Designing a nanobody against ribosomal protein eL31

The target is large ribosomal subunit protein eL31 from the TACK group of archaea.

Target sequence: MAEERKIFLRLGRIVREKYPRRRRAAGEVRTIRRIVARIMKIDQEKVKIDPLLNEIIWSRGNNPPRRLRISVEYDEEEGLATVKPLFE

Starting nanobody, numbered sequentially rather than by an antibody scheme: QVQLQESGGGLVQPGGSLRLSCAASGSLSDNPLMGWYRQTPGNQRELVATIYRDIMEMYADSLKGRFTISRENAENTVYLQMNSLKPEDTAIYYCKYDEDPGNPDSYDYWGQGTQVTVSS

Co-folded model of the target and the binder:
């Protein structure tokens, strides 16, 4: 059984506080995984970042988006959360 | 121990708006996950919206952007702004307080609920 959630993230401050400039895109992906895992109460390894979202985060080099809108689909049978960009 | 007081429910016409409030008191944690769930008779509570710090808001997809969750920075109070209300939104709305969302063993606190009724 899969369910879908809209999540609005404000990542600019927390990513830039924790990661130096050259590591911010990778840091943002890591931060998204950690937040989703925490909110869904699952292991981080069960959080799958859709390739398109990864591409969006890296598209500006090490200046990743400060705000993101994502959709998370949770598959209870597999215990997996799939994180996709939300275009609306 | 955490105590939750919901308010702001009531009777409203379709298309109307309401603002729910949930005030938390007691032995509060630093970074709780707070939010709103709703329940109709014979059904399980379903997610409406949650908020975590100043970094995350989450909504059930079915709301289609009609509801907005927010919080007061200096207070342990969250709000649910409900716009364009429909009869299907009629339910008891419960505040939830998760004192440690990163801990699967953390305790969830629930308010008594506030009735929202949308009549034609």
């Amino acid at each position: 059984m899969a369910e879908e959630r809209k999540i609005f993230l404000r990542l600019g401050r927390i990513v830039r506080e924790k990661y130096p400039r050259r590591r911010r895109a990778a840091g943002e992906v890591r931060t998204i995984r950690r937040i989703v895992a925490r909110i869904m109460k699952i292991d981080q390894e069960k959080v799958k970042i859709d390739p398109l979202l990864n591409e969006i985060i890296w598209s500006r080099g090490n200046n990743p988006p400060r705000r993101l809108r994502i959709s998370v689909e949770y598959d209870e049978e597999e215990g997996l959360a799939t994180v996709k960009p939300l275009f609306e | 121990q955490v105590q939750l007081q919901e308010s702001g429910g009531g009777l409203v016409q379709p298309g109307g708006s309401l603002r729910l409030s949930c005030a938390a008191s007691g032995s509060l944690s630093d970074n709780p996950l707070m939010g709103w769930y709703r329940q109709t008779p014979g059904n399980q509570r379903e997610l409406v919206a949650t908020i975590y710090r100043d970094i995350m808001e989450m909504y059930a997809d079915s709301l289609k952007g009609r509801f907005t969750i927010s919080r007061e920075n200096a207070e342990n109070t969250v709000y649910l702004q409900m716009n364009s209300l429909k009869p299907e939104d009629t339910a008891i709305y419960y505040c939830k307080y998760d004192e440690d969302p990163g801990n699967p063993d953390s305790y969830d606190y629930w308010g008594q609920g506030t009735q929202v009724t949308v009549s034609s």

None of these binders has been made or tested, so every structure and outcome here is a prediction.

The first round changes the binder's methionine 56 to phenylalanine, in CDR2, and is predicted to be very harmful. Met56 lies against the target's Ile7, Leu9 and Ile39, whereas the variant finds no reliable binding position. A ring seems reasonable for such a greasy patch, so the contacts don't explain the result. The starting sequence remains the working design.

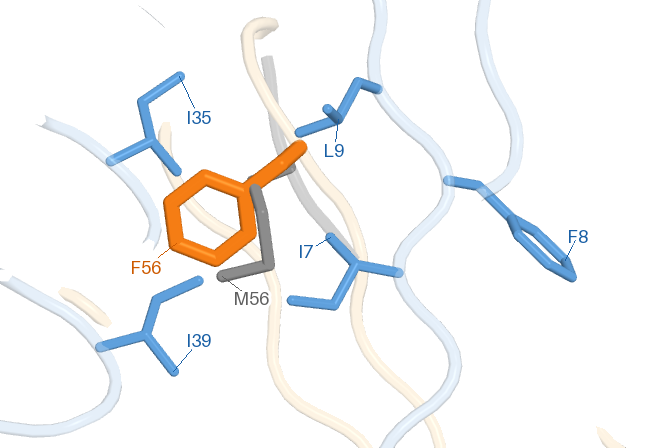
Methionine 56 to phenylalanine near the target's Ile7, Leu9 and Ile39, with the old side chain gray, the new one orange and target residues blue. These views use one predicted model apiece and draw its polar contacts as dashes; the text counts only contacts that most of the models share.

Round two combines glutamate 57 to lysine, tyrosine 59 to leucine, aspartate 98 to glutamine and glycine 102 to aspartate. The set is predicted to do serious harm, and the variant cannot be placed with confidence. The binder's Glu57 and Asp98 had formed salt bridges with the target's Arg10 and Lys41, while Tyr59 rested on its Phe8 and Gly102 grazed its Arg38. Losing those charge pairs may matter, but no single replacement can be blamed.

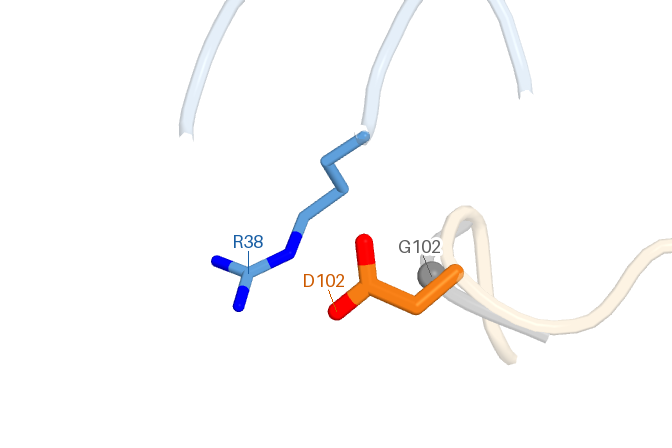
Glycine 102 to aspartate beside the target's Arg38, with the variant overlaid on the earlier pose.

Aspartate 98 to glutamate, in CDR3, comes next and is predicted to be helpful. Both acids pair with the target's Lys41, and the longer one may reach it more comfortably. The gain comes even though the binder's Lys96 now sits near that same positive charge. Glu98 enters the working design.

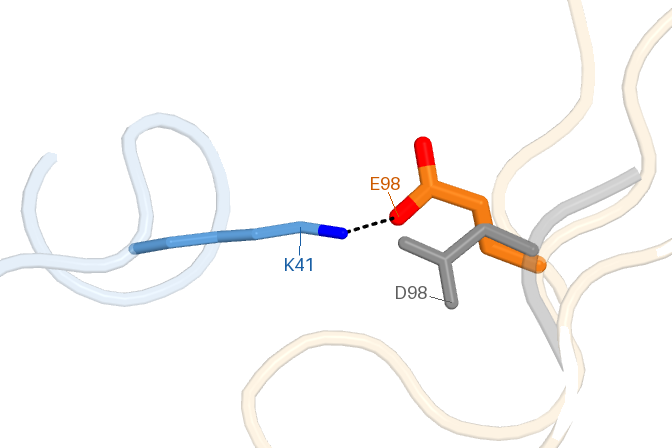
Aspartate 98 to glutamate with the target's Lys41.

Round four brings aspartate 54 to tryptophan, isoleucine 55 to glutamate, methionine 56 to isoleucine and glycine 102 to glutamate. Together they are predicted to be very harmful, leaving no dependable model of the complex. The binder gives up Asp54's salt bridge to the target's Arg13 and puts a charge where Ile55 met the target's Ile14 and Ile35. Either could be costly, though the changes at 56 and 102 may contribute too.

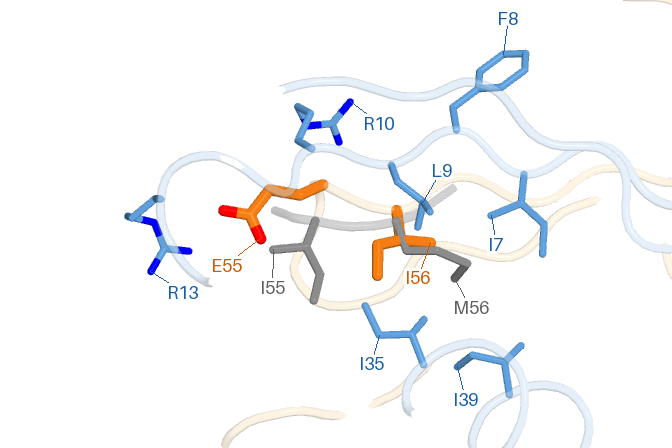
Methionine 56 to isoleucine and isoleucine 55 to glutamate, overlaid on the earlier pose near the target's Ile7, Leu9, Arg10 and Ile35.

For glutamate 98 to glutamine, the prediction is severe harm. The salt bridge to the target's Lys41 is no longer possible, and no convincing binding position emerges. Since glutamine is nearly the same shape as glutamate, the negative charge is probably what this design depends on.

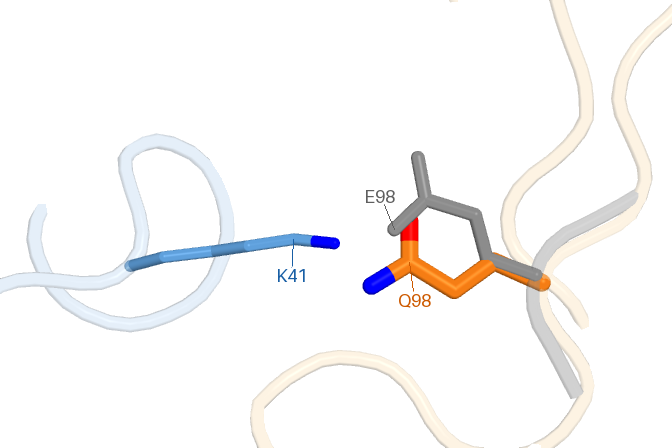
Glutamate 98 to glutamine by the target's Lys41, overlaid on the earlier pose.

Round six changes leucine 33 to tyrosine in CDR1, along with proline 101 to phenylalanine, glycine 102 to tryptophan and asparagine 103 to lysine in CDR3. The combination is predicted to be helpful. Where Pro101 touched only the target's Arg38, Phe101 covers Ile35, Arg38 and Ile39 and makes a backbone hydrogen bond to Arg38. Trp102 lies on the target's Arg34 and Ile35, Tyr33 adds Arg38 to leucine's contact with Ile39, and Lys103 just brushes Arg38.

The binder's Glu98 now pairs with that arginine, while its Tyr52 loses a hydrogen bond to it and its Met56 slips off Ile39. Rings can cover both isoleucines and the long stems of arginines, which plausibly explains the gain, although the credit belongs to the group. All four replacements are carried forward.

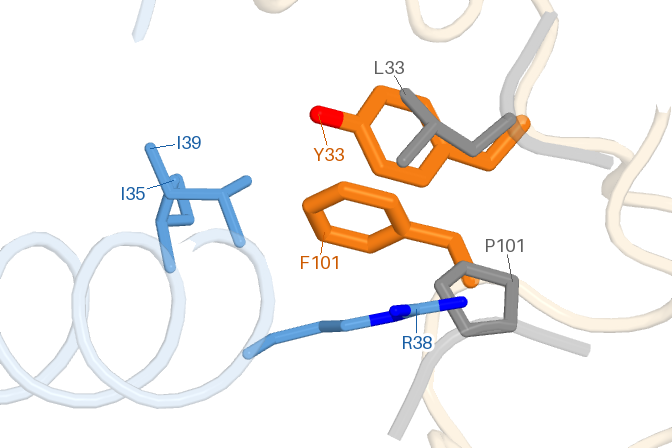
Proline 101 to phenylalanine and leucine 33 to tyrosine with the target's Ile35, Arg38 and Ile39.

Isoleucine 55 to tryptophan is predicted to be harmless, with no real gain. The backbone hydrogen bond to the target's Arg10 survives, and the ring extends beyond Ile14 to Arg10, Leu11 and Ile35. Meanwhile the binder's Phe101 loses Ile35 and its Tyr33 loses Ile39, so contact may simply be redistributed. The working design keeps Ile55.

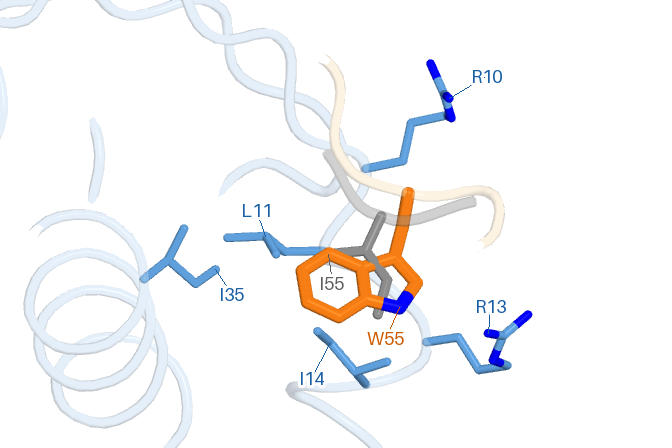
Isoleucine 55 to tryptophan among the target's Arg10, Leu11, Ile14 and Ile35.

Round eight tries glutamate 57 to tryptophan, phenylalanine 101 to glutamine, tryptophan 102 to aspartate and proline 104 to tyrosine, and is predicted to be strongly harmful. Trp57 keeps the backbone bond to the target's Phe8 and leans on Arg10, but cannot form the old salt bridge. All three new CDR3 residues lose steady contact with the target, and the binder shifts. Letting go of the helix around the target's Arg38 is a likely part of the cost.

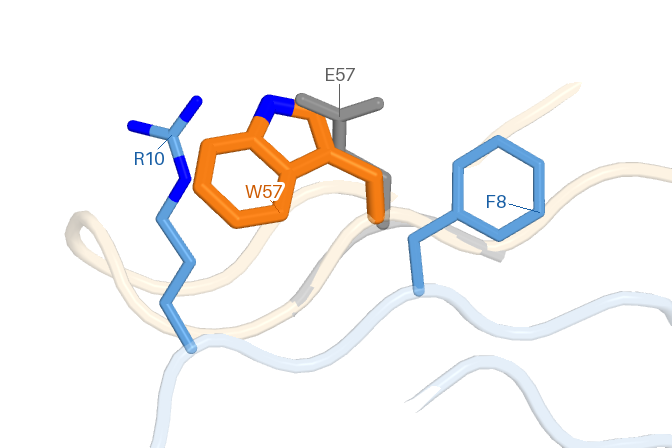
Glutamate 57 to tryptophan beside the target's Phe8 and Arg10.

Changing aspartate 54 to isoleucine is also predicted to do great harm. Asp54 pairs with the target's Arg13, and the variant has no trustworthy placement. A hydrocarbon cannot answer that charge, which suggests the salt bridge is important.

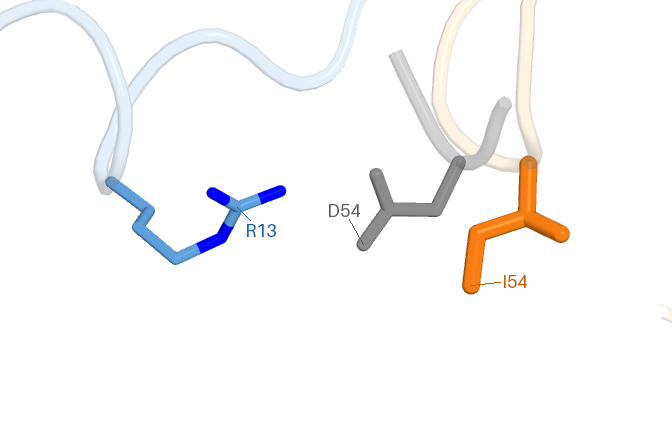
Aspartate 54 to isoleucine near the target's Arg13, overlaid on the earlier pose.

Round ten, isoleucine 55 to leucine, is predicted to be very harmful. Ile55 bonds through its backbone to the target's Arg10 and touches Ile14, but with leucine the binder's position becomes uncertain. The contacts offer no explanation, especially as the much larger tryptophan was tolerated.

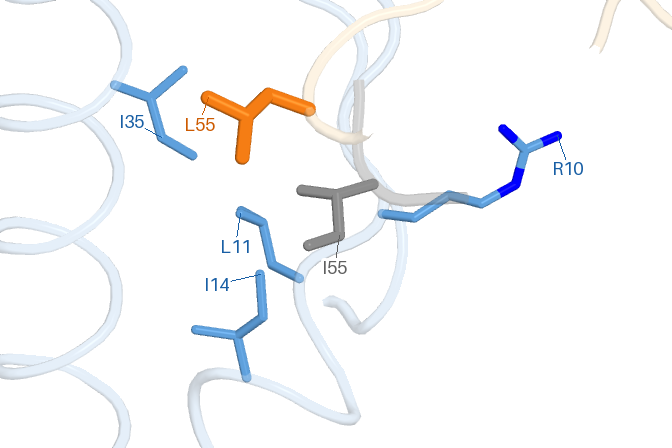
Isoleucine 55 to leucine near the target's Arg10, Leu11, Ile14 and Ile35.

The next round groups tyrosine 33 to glutamine, isoleucine 55 to tyrosine, glutamate 98 to tyrosine and proline 104 to glutamate. Heavy harm is predicted. Tyr55 keeps the backbone bond and widens its contact, but Gln33 and Tyr98 lose hold of the target, giving up contact with Ile39 and a salt bridge to Arg38, respectively. Glu104 forms its own bridge to Arg38, yet also approaches the target's negative Asp43. The new bridge apparently cannot offset the other changes.

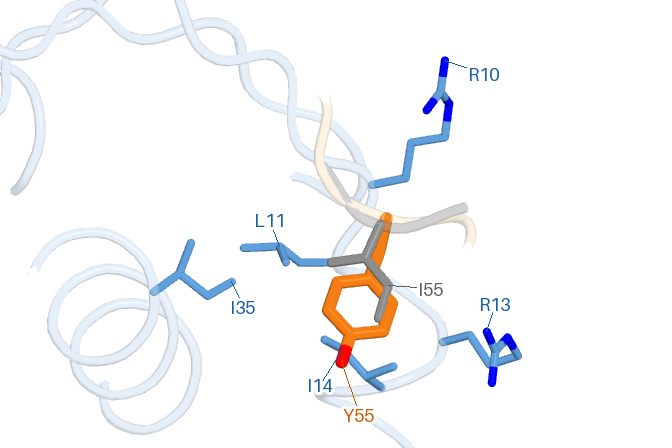
Isoleucine 55 to tyrosine with the target's Arg10, Ile14 and Ile35.

Round twelve returns to methionine 56 to phenylalanine, and this time it is predicted to be helpful. Met56 was by now touching only the target's Ile7 and Leu9. The ring keeps those and reaches Ile35 and Ile39, spanning strand and helix. The binder's Asp54 gains a backbone hydrogen bond to Arg10, though its Tyr33 leaves the helix and its Glu98 loses the bridge to Arg38.

The same replacement was very harmful in round one, so its value evidently depends on the rest of the binder, perhaps on the remodelled CDR3. Phe56 joins the working design.

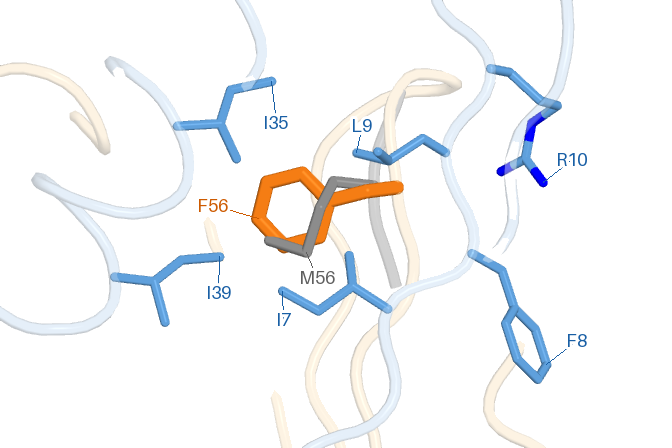
Methionine 56 to phenylalanine among the target's Ile7, Leu9, Ile35 and Ile39.

Phenylalanine 101 to glutamate is predicted to be highly harmful. The acid forms a salt bridge with the target's Arg34 and still touches Arg38, but abandons Ile35 and Ile39. The binder moves, and its Glu57 loses the backbone bond to the target's Phe8. Covering the isoleucines seems to be worth more than pairing with a nearby charge.

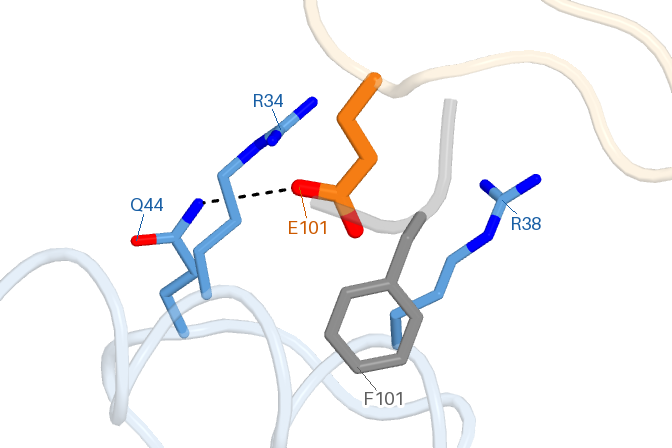
Phenylalanine 101 to glutamate near the target's Arg34 and Arg38, with the old binder overlaid on the new pose.

With tryptophan 102 to glutamine, the predicted harm is again large. Trp102 lay across the target's Arg34, Ile35 and Arg38, whereas glutamine hydrogen-bonds to Gln44 instead. The binder again shifts and loses the backbone bond to the target's Phe8, suggesting that this ring helps hold the whole interface in place.

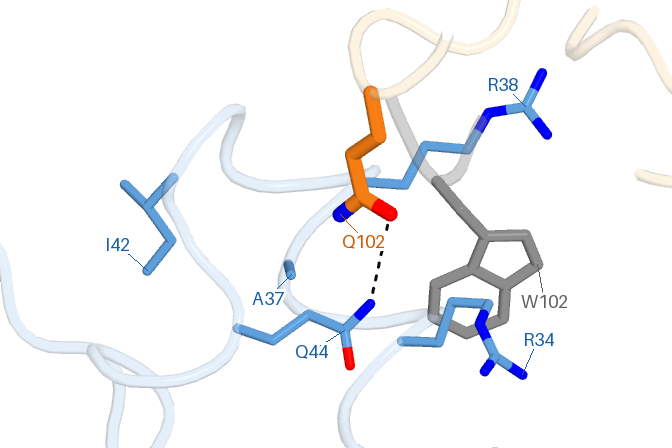
Tryptophan 102 to glutamine near the target's Arg34, Arg38 and Gln44, with the old binder overlaid on the new pose.

Round fifteen, phenylalanine 56 to valine, is predicted to be harmful. Valine still meets the target's Leu9 and Ile35 but not Ile7 or Ile39. Although the binder's Tyr33 and Glu98 recover contacts with the helix, the small side chain probably leaves the patch underfilled.

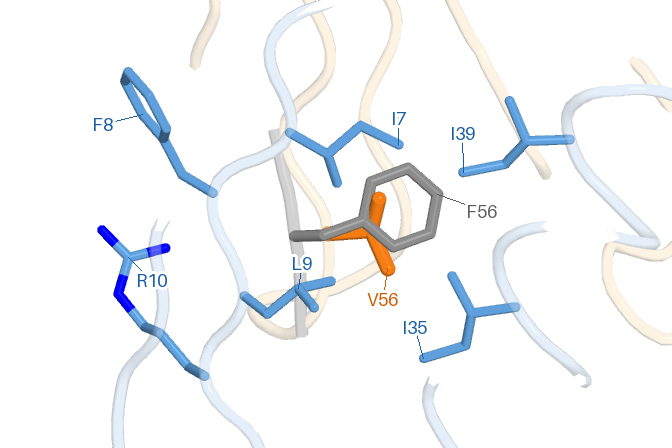
Phenylalanine 56 to valine with the target's Ile7, Leu9, Ile35 and Ile39.

Tyrosine 59 to aspartate likewise comes out harmful in the prediction. The backbone bond to the target's Lys6 remains, but the contact with its Phe8 disappears. A short, charged side chain is presumably a poor partner for that ring.

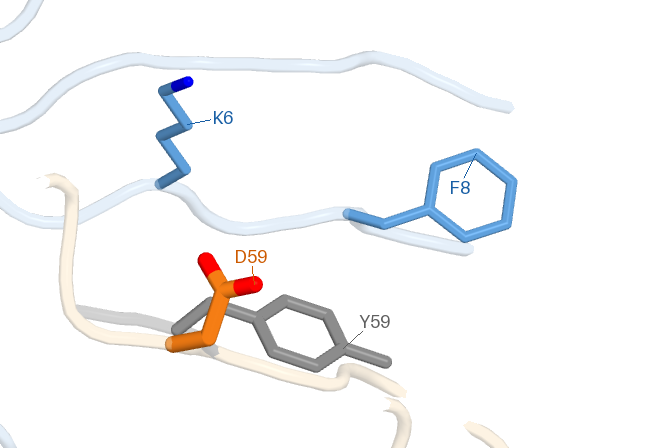
Tyrosine 59 to aspartate beside the target's Lys6 and Phe8.

Proline 104 to glutamine is predicted to be harmless. Proline rests against the target's Arg38, while glutamine only skims Arg38 and Lys41, so this contact appears to contribute little. Pro104 stays.

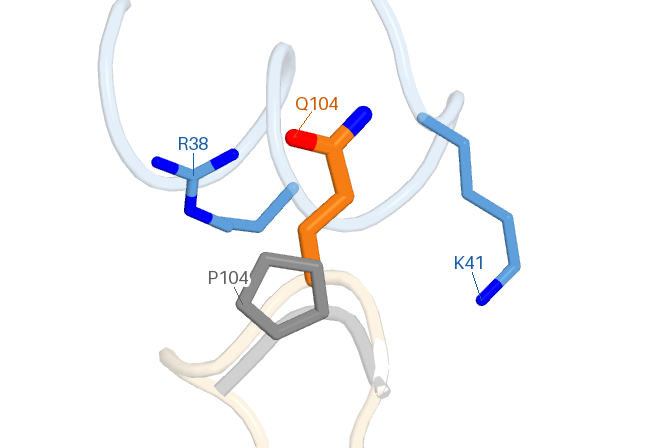
Proline 104 to glutamine near the target's Arg38 and Lys41.

Tyrosine 59 to phenylalanine is predicted to make no real difference. Both the backbone bond to the target's Lys6 and the contact with its Phe8 persist. Taken with the aspartate result, this suggests that the ring matters and the hydroxyl does not. The working design keeps Tyr59.

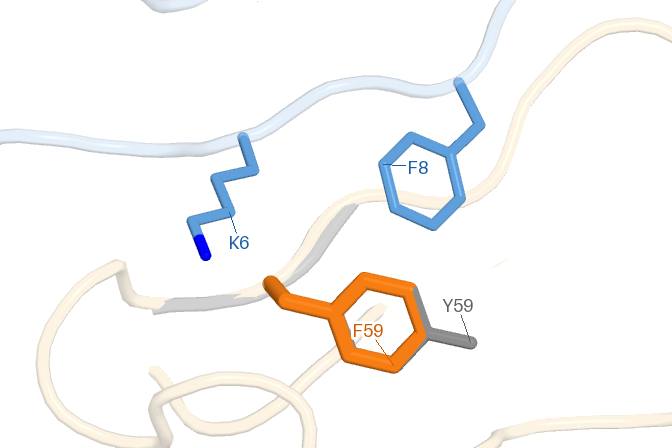
Tyrosine 59 to phenylalanine beside the target's Lys6 and Phe8.

The best design overall is the one from round twelve, carrying Tyr33, Phe56, Glu98, Phe101, Trp102 and Lys103. It is predicted to be far better than the start, with a confidently modelled interface.

Its sequence is: QVQLQESGGGLVQPGGSLRLSCAASGSLSDNPYMGWYRQTPGNQRELVATIYRDIFEMYADSLKGRFTISRENAENTVYLQMNSLKPEDTAIYYCKYEEDFWKPDSYDYWGQGTQVTVSS

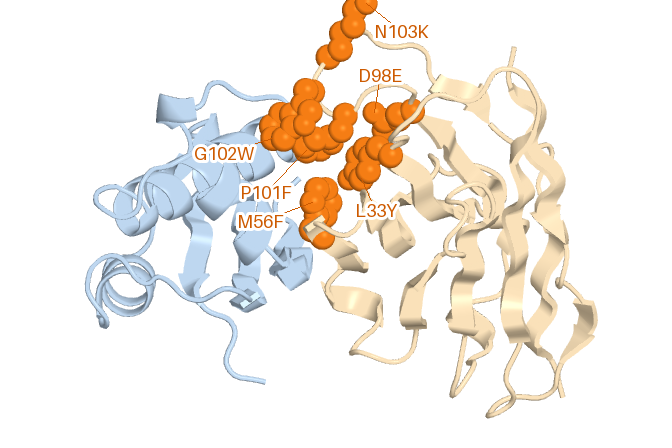
The final complex, with the target pale blue, the binder pale orange and side chains that differ from the start shown as orange spheres.

The predictions favor a binder that pairs with the target's strand, making backbone bonds from positions 55, 57, 59 and 61 to Arg10, Phe8, Lys6 and Glu4. Along that stretch they favor an acid at 54 for the target's Arg13 and a ring at 59 for its Phe8. Glu57, which pairs with Arg10, was replaced only in harmful combinations. Position 55 accepts isoleucine or tryptophan, but not leucine.

On the target's helix, they favor aromatic side chains at binder positions 101 and 102, covering Arg34, Ile35, Arg38 and Ile39. With those present, phenylalanine at 56 fills the hydrophobic patch between helix and strand. Glutamate at 98 helped early on, though neither it nor Tyr33 has a steady contact in the final model, and position 104 tolerates glutamine. The predictions argue against shrinking Phe56, removing the acid at 54, or trading the interface's rings for polar side chains, even when that buys a new salt bridge or hydrogen bond.